# Mutating a nanobody against a bacterial DUF3343 domain-containing protein

Target sequence: MMEELLAVFPTTHLTLTAERVFKDAGLHQRTIMKPRRISSDCGLAIRLDASQLKKARELVQTADCLPATFYQSASDGWRPILHLEVPVRGDC

Starting nanobody: QVQLVESGGGLVQAGGSLRLSCAASGRTFSLNAMGWFRQAPGKEREFVAVVLTNVDYTDYAHSVKGRFTISRDNAKNTVYLQMNSLKPEDTAVYYCAVTTSVNVYSRYDYWGQGTQVTVSS

The site on this bacterial DUF3343 domain-containing protein has a helical part, with Ala50, Leu53, Lys54 and Arg57, and a strand part, with Leu5, Gln72 and the stretch from Arg79 to Leu84. Numbering is sequential along each chain and follows no antibody scheme.

The starting nanobody uses all three of its binding loops. Asn32 in CDR1 hydrogen-bonds to the backbone of target Ile81. In CDR2, Tyr57 lies against the target's helix and Asp59 forms a salt bridge with target Arg57. In CDR3, Val102 and Val104 rest on the strand.

All structures and effects on binding are a model's predictions, plausible but never measured. Every mutation is in the nanobody, and each mutant is built on and compared with the best design so far, called the reference.

## Phenylalanine 29 to serine and asparagine 54 to arginine

Predicted affinity is higher with this pair, which becomes the reference. Position 29 in CDR1 makes no lasting contact as either residue. In CDR2, Arg54 keeps the backbone hydrogen bond to target Gln72 and adds packing against target Arg79, while nanobody Tyr57 stops packing on target Arg57. Two arginines can stack despite their like charges, which may help here, although Ser29 could also contribute indirectly.

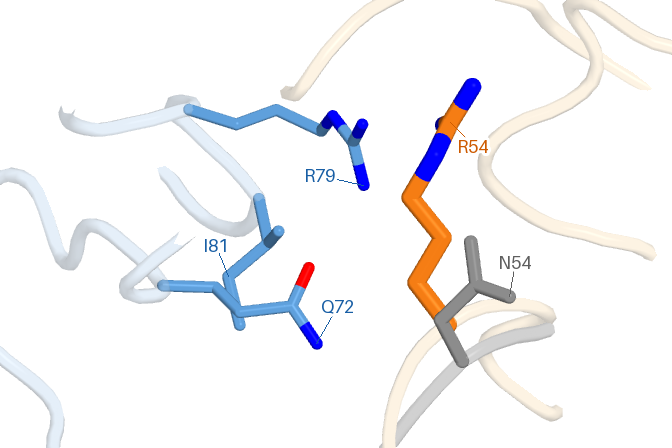
Asparagine 54 to arginine near target Gln72, Arg79 and Ile81, with the old side chain gray, the new one orange and target residues blue. Each close-up shows one of several predicted models, with close polar atoms joined by dashes; the discussion ignores those that don't recur across predictions.

## Leucine 52 to valine and tyrosine 57 to aspartate

These CDR2 mutations are predicted to weaken binding. Tyr57 packs against target Leu53, Lys54 and Leu82, whereas Asp57 keeps only Leu53 and forms a salt bridge with target Arg57. The shorter Val52 loses a marginal contact with target Leu53. Nanobody Thr58 and Asp59 gain contacts with target Arg57, but nanobody Arg54 loses its bond to target Gln72. The new polar contacts apparently do not repay these losses.

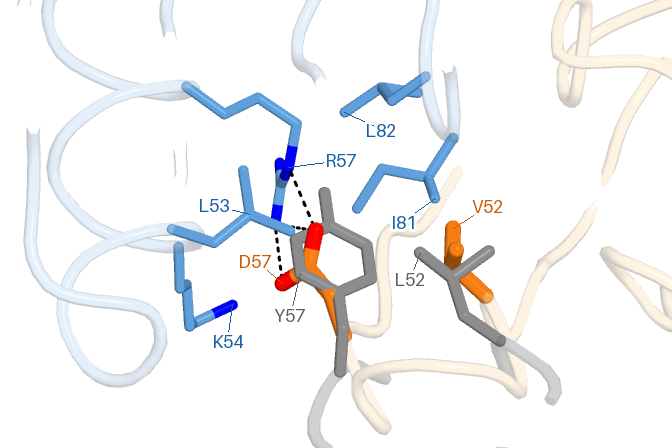
Tyrosine 57 to aspartate and leucine 52 to valine, with target Leu53, Lys54, Arg57, Ile81 and Leu82.

## Leucine 52 to aspartate and arginine 54 to threonine

Predicted binding is far weaker, and the model cannot place the nanobody reliably, so explanations rest on the reference's contacts. Asp52 would put a charge beside the nonpolar target residues Leu53 and Ile81, and Thr54 would probably be too short to lie along target Arg79. Either could be responsible.

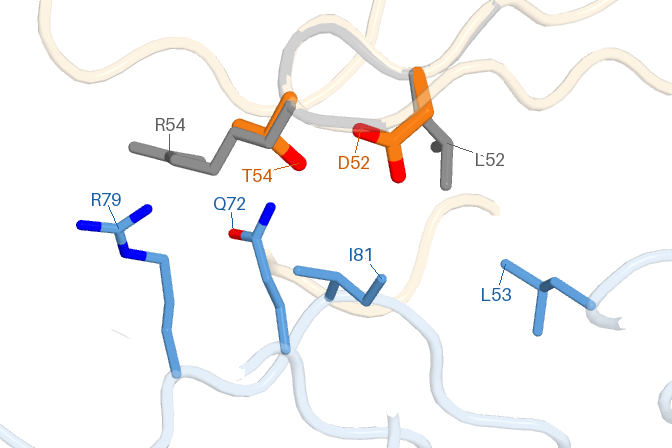
Arginine 54 to threonine and leucine 52 to aspartate, overlaid on the reference pose near target Leu53, Gln72, Arg79 and Ile81.

## Arginine 54 to aspartate and tyrosine 57 to aspartate

This mutant ranks far worse and has no dependable binding geometry. Both acids look complementary to the target's Arg79 and Arg57, but they replace large side chains that pack against the surface. An earlier mutant with Asp57 still docks, so Asp54, or the two acids together, probably causes the further damage.

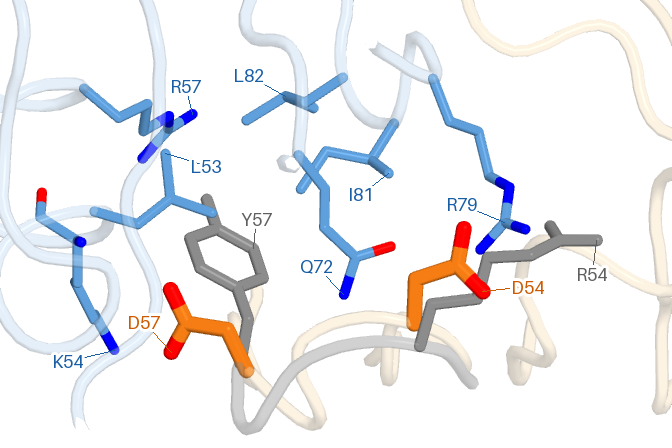
Tyrosine 57 and arginine 54, each to aspartate, overlaid on the reference pose near target Leu53, Lys54, Arg57, Gln72, Arg79, Ile81 and Leu82.

## Threonine 58 to tyrosine and tyrosine 105 to phenylalanine

Predicted affinity is lower. Position 58 in CDR2 only grazes target Lys54, before and after. In CDR3, Phe105 still packs against target Arg57 but lacks the hydroxyl through which Tyr105 hydrogen-bonds to it. That missing bond is the likeliest explanation, though the mutations are not separated.

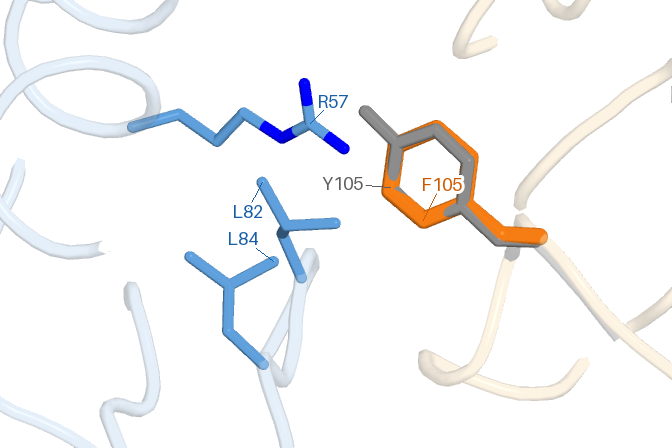
Tyrosine 105 to phenylalanine, with target Arg57, Leu82 and Leu84.

## Arginine 54 to glutamate and aspartate 59 to tryptophan

The pair is predicted to weaken binding greatly, leaving no credible complex. In the reference, Asp59 forms salt bridges with target Lys54 and Arg57, which a bulky, neutral tryptophan cannot make. Glu54 offers an opposite charge to target Arg79, but any benefit is evidently too small to rescue the mutant.

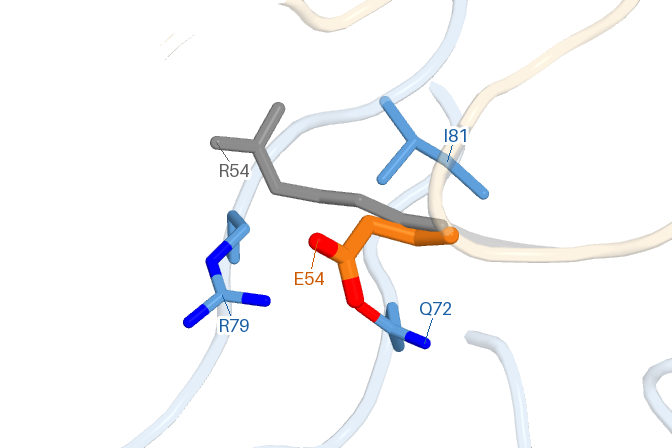
Arginine 54 to glutamate, overlaid on the reference pose near target Gln72, Arg79 and Ile81.

## Leucine 52 to aspartate and tyrosine 105 to asparagine

Here predicted affinity is much lower, and the docking is uncertain. Asp52 again brings a carboxylate toward nonpolar target side chains. Asn105 can form hydrogen bonds, but it lacks the reach and the ring with which Tyr105 engages target Arg57. Both mutants with Asp52 fare badly, which casts suspicion on it without isolating it.

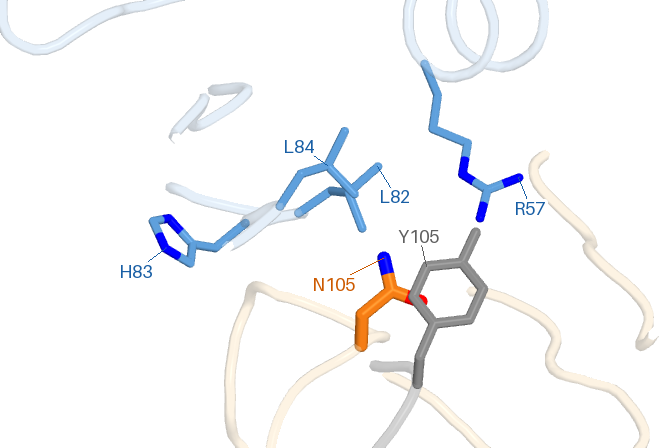
Tyrosine 105 to asparagine, overlaid on the reference pose near target Arg57, Leu82, His83 and Leu84.

## Valine 102 to tryptophan and valine 104 to methionine

Enlarging these CDR3 residues gives a mutant that ranks far worse, with no trustworthy pose. Val102 lies along target Pro80 to His83 and makes a main-chain hydrogen bond with His83, while Val104 rests on target Leu82. The added bulk may hold the loop too far from the strand.

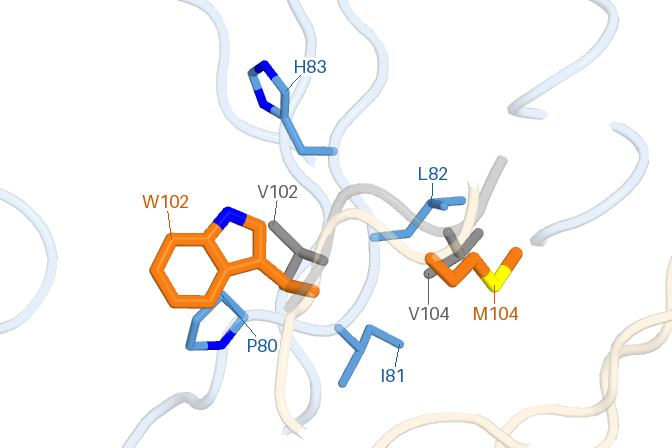
Valine 102 to tryptophan and valine 104 to methionine, with target Pro80, Ile81, Leu82 and His83.

## Aspartate 59 to phenylalanine and valine 104 to leucine

Predicted binding is much weaker, and the model settles on no clear arrangement. Phe59 cannot form the salt bridges to target Lys54 and Arg57. Leu104 stays nonpolar, but its longer, differently branched side chain may fit poorly against target Leu82.

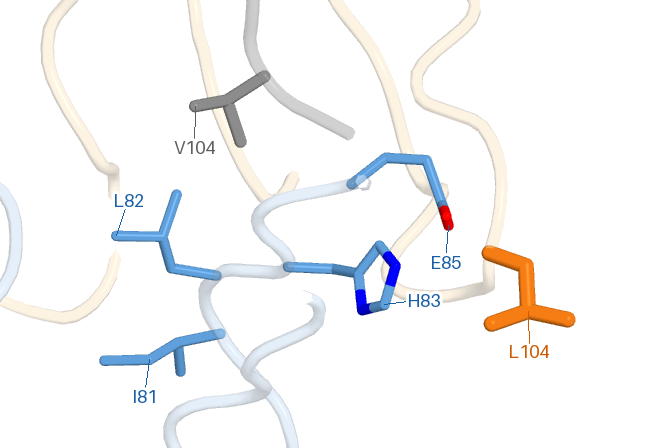
Valine 104 to leucine, overlaid on the reference pose near target Ile81, Leu82, His83 and Glu85.

## Leucine 52 to glycine and valine 104 to phenylalanine

Together these are predicted to weaken binding severely, and the nanobody's placement becomes unreliable. Gly52 gives up light contacts with target Leu53 and Ile81 and may loosen CDR2. Phe104 puts a ring where a valine meets target Leu82. Each enlargement at position 104 accompanies a large loss, suggesting limited room, though each comes with another mutation.

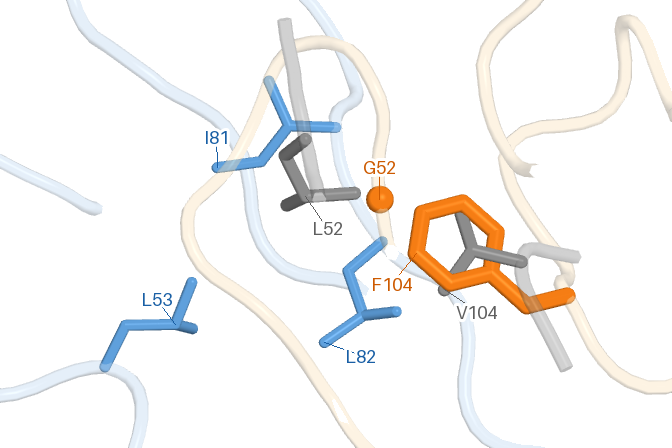
Valine 104 to phenylalanine and leucine 52 to glycine, with target Leu53, Ile81 and Leu82.

## Arginine 54 to asparagine and tyrosine 57 to arginine

This combination ranks far worse and yields no convincing complex. Asn54 is the starting residue and is compatible with docking, so the new arginine is the main suspect. It replaces the ring on target Leu53 and Leu82 with a positive charge near target Lys54 and Arg57.

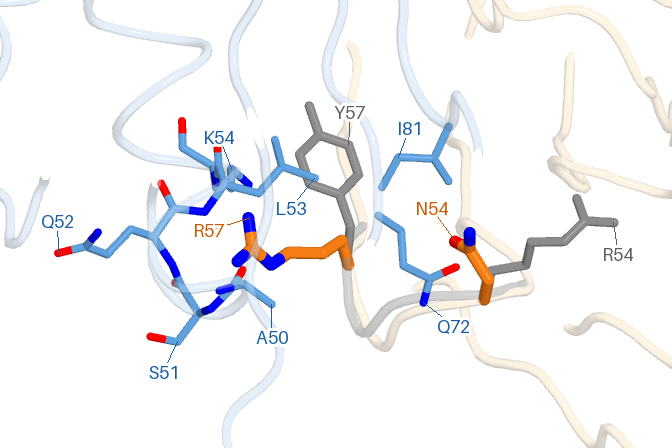
Tyrosine 57 to arginine and arginine 54 to asparagine, overlaid on the reference pose near target Ala50, Ser51, Gln52, Leu53, Lys54, Gln72 and Ile81.

## Arginine 54 to alanine and valine 102 to histidine

Predicted affinity is essentially unchanged, and the reference is kept. Ala54 only brushes target Gln72 and Arg79, but nanobody Asn32 gains a hydrogen bond to that arginine. His102 preserves valine's strand packing and main-chain bond, while nanobody Val104 loses its packing on target Leu82. Gains and losses may cancel. Arg54 is thus dispensable in this setting, and position 102 can hold a modest ring.

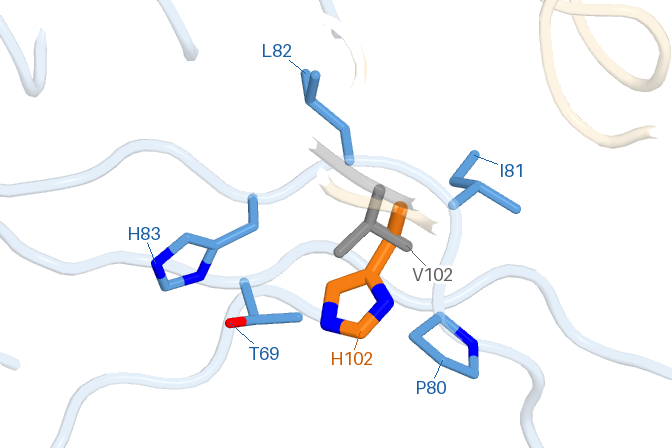
Valine 102 to histidine, with target Thr69, Pro80, Ile81, Leu82 and His83.

## Tyrosine 57 to phenylalanine and valine 102 to proline

Predicted binding is stronger, and both mutations pass into the new reference. Phe57 keeps the packing on target Leu53, Lys54 and Leu82 and adds target Arg57. Pro102 retains the contacts from target Pro80 to His83, including the main-chain bond, presumably through its carbonyl since proline has no amide hydrogen. Nanobody Val104 no longer packs on target Leu82. A better-seated ring or a stiffer CDR3 could explain the gain.

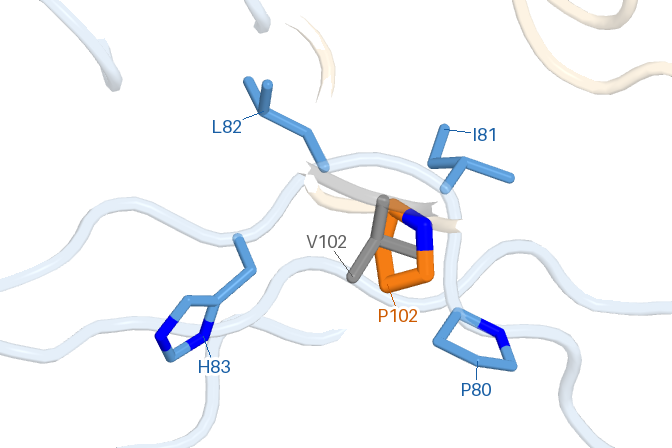
Valine 102 to proline, with target Pro80, Ile81, Leu82 and His83.

## Phenylalanine 57 to tyrosine and tyrosine 105 to methionine

The mutant ranks worse than the reference. Restoring the hydroxyl at nanobody position 57 trades packing on target Arg57 for a hydrogen bond to it. Tyr105 lightly touches target Arg57, Leu82 and Leu84 in this reference, whereas Met105 makes no persistent contact. The result fits a preference for phenylalanine at 57, for tyrosine at 105, or both.

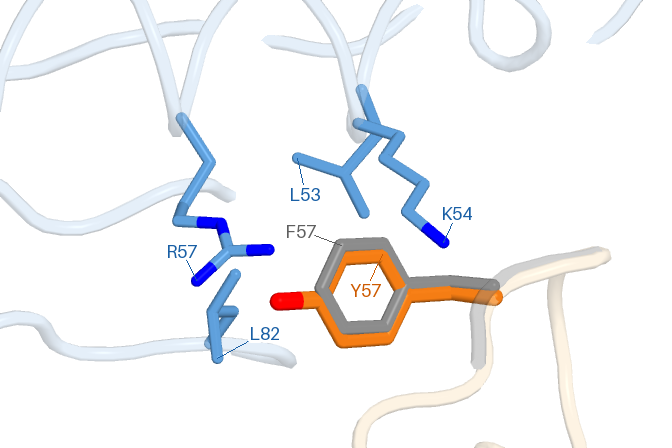
Phenylalanine 57 to tyrosine, with target Leu53, Lys54, Arg57 and Leu82.

## Valine 55 to threonine and proline 102 to serine

Predicted affinity is far lower, with no well-defined pose. Val55 in CDR2 packs on target Ile81, and threonine keeps its shape while swapping a methyl for a hydroxyl. Ser102 is more flexible than proline and offers the strand less surface than valine, histidine or proline does. Both changes may thin the packing around target Ile81.

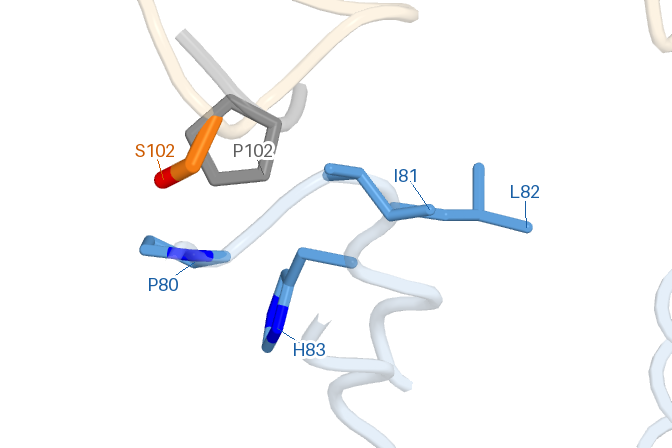
Proline 102 to serine, overlaid on the reference pose near target Pro80, Ile81, Leu82 and His83.

## Phenylalanine 57 to serine and tyrosine 105 to lysine

With two rings removed, predicted binding is far weaker and the model finds no reliable fit. Ser57 is too small to span target Leu53, Lys54, Arg57 and Leu82 as phenylalanine does. Lys105 would add a positive charge near target Arg57, so lost packing and repulsion may combine.

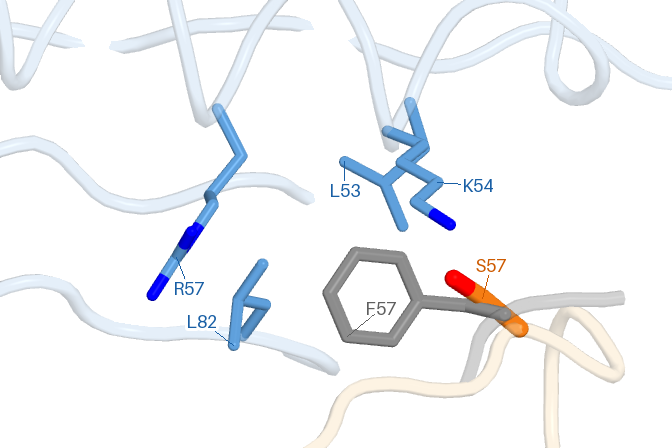
Phenylalanine 57 to serine, overlaid on the reference pose near target Leu53, Lys54, Arg57 and Leu82.

## Valine 55 to asparagine and threonine 58 to aspartate

These CDR2 mutations are predicted to strengthen binding, and both are kept. Asn55 preserves valine's packing on target Ile81, adds target Leu53, and hydrogen-bonds to target Gln72 and the backbone of target Ala50. Asp58 turns a glancing contact with target Lys54 into a salt bridge, and nanobody Leu52 now packs on target Ile81. Either mutation may supply the gain, since both add polar partners without giving up packing.

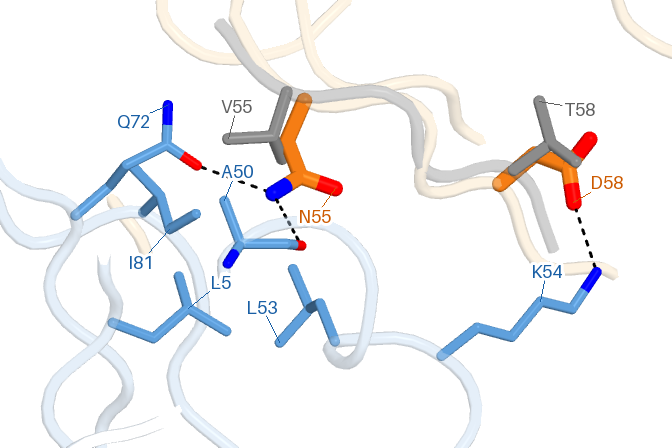
Valine 55 to asparagine and threonine 58 to aspartate, with target Leu5, Ala50, Leu53, Lys54, Gln72 and Ile81.

## The final design and its interface

This last mutant is the best overall. It carries Ser29, Arg54, Asn55, Phe57, Asp58 and Pro102, its interface is modelled with confidence, and its predicted binding is far stronger than that of the starting nanobody.

Final sequence: QVQLVESGGGLVQAGGSLRLSCAASGRTSSLNAMGWFRQAPGKEREFVAVVLTRNDFDDYAHSVKGRFTISRDNAKNTVYLQMNSLKPEDTAVYYCAVTTSPNVYSRYDYWGQGTQVTVSS

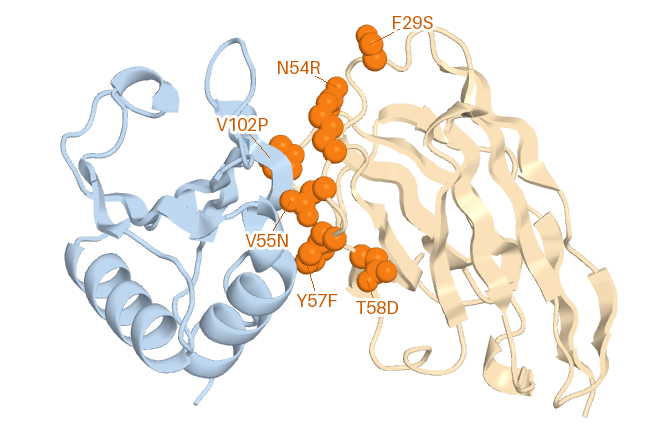
The whole final complex, with the target pale blue, the nanobody pale orange and side chains that differ from the start as orange spheres.

Because the mutations come in pairs, preferences at single positions remain inferences. Against the target's helix, the predictions favor an aromatic ring at nanobody position 57, phenylalanine in the best design, covering target Leu53, Lys54, Arg57 and Leu82. Beside it they favor aspartates at 58 and 59, paired with target Lys54 and Arg57, and a tyrosine at 105 that can hydrogen-bond to target Arg57.

Along the strand, they favor a residue at nanobody position 102 that packs well and keeps the main-chain bond to target His83, such as proline, with valine and histidine tolerated. Nanobody Asn32, Leu52 and Asn55 gather around target Ile81, with the amide of Asn55 placed to reach target Ala50 and Gln72. Arginine suits position 54, though it is not essential.

The predictions argue against acids at nanobody positions 52 and 54, glycine at 52, small or charged residues at 57, aromatic replacements for Asp59, tryptophan or serine at 102, larger residues at 104, and replacing Tyr105. On this target, they favor adding charge pairs and hydrogen bonds where the nonpolar packing stays intact.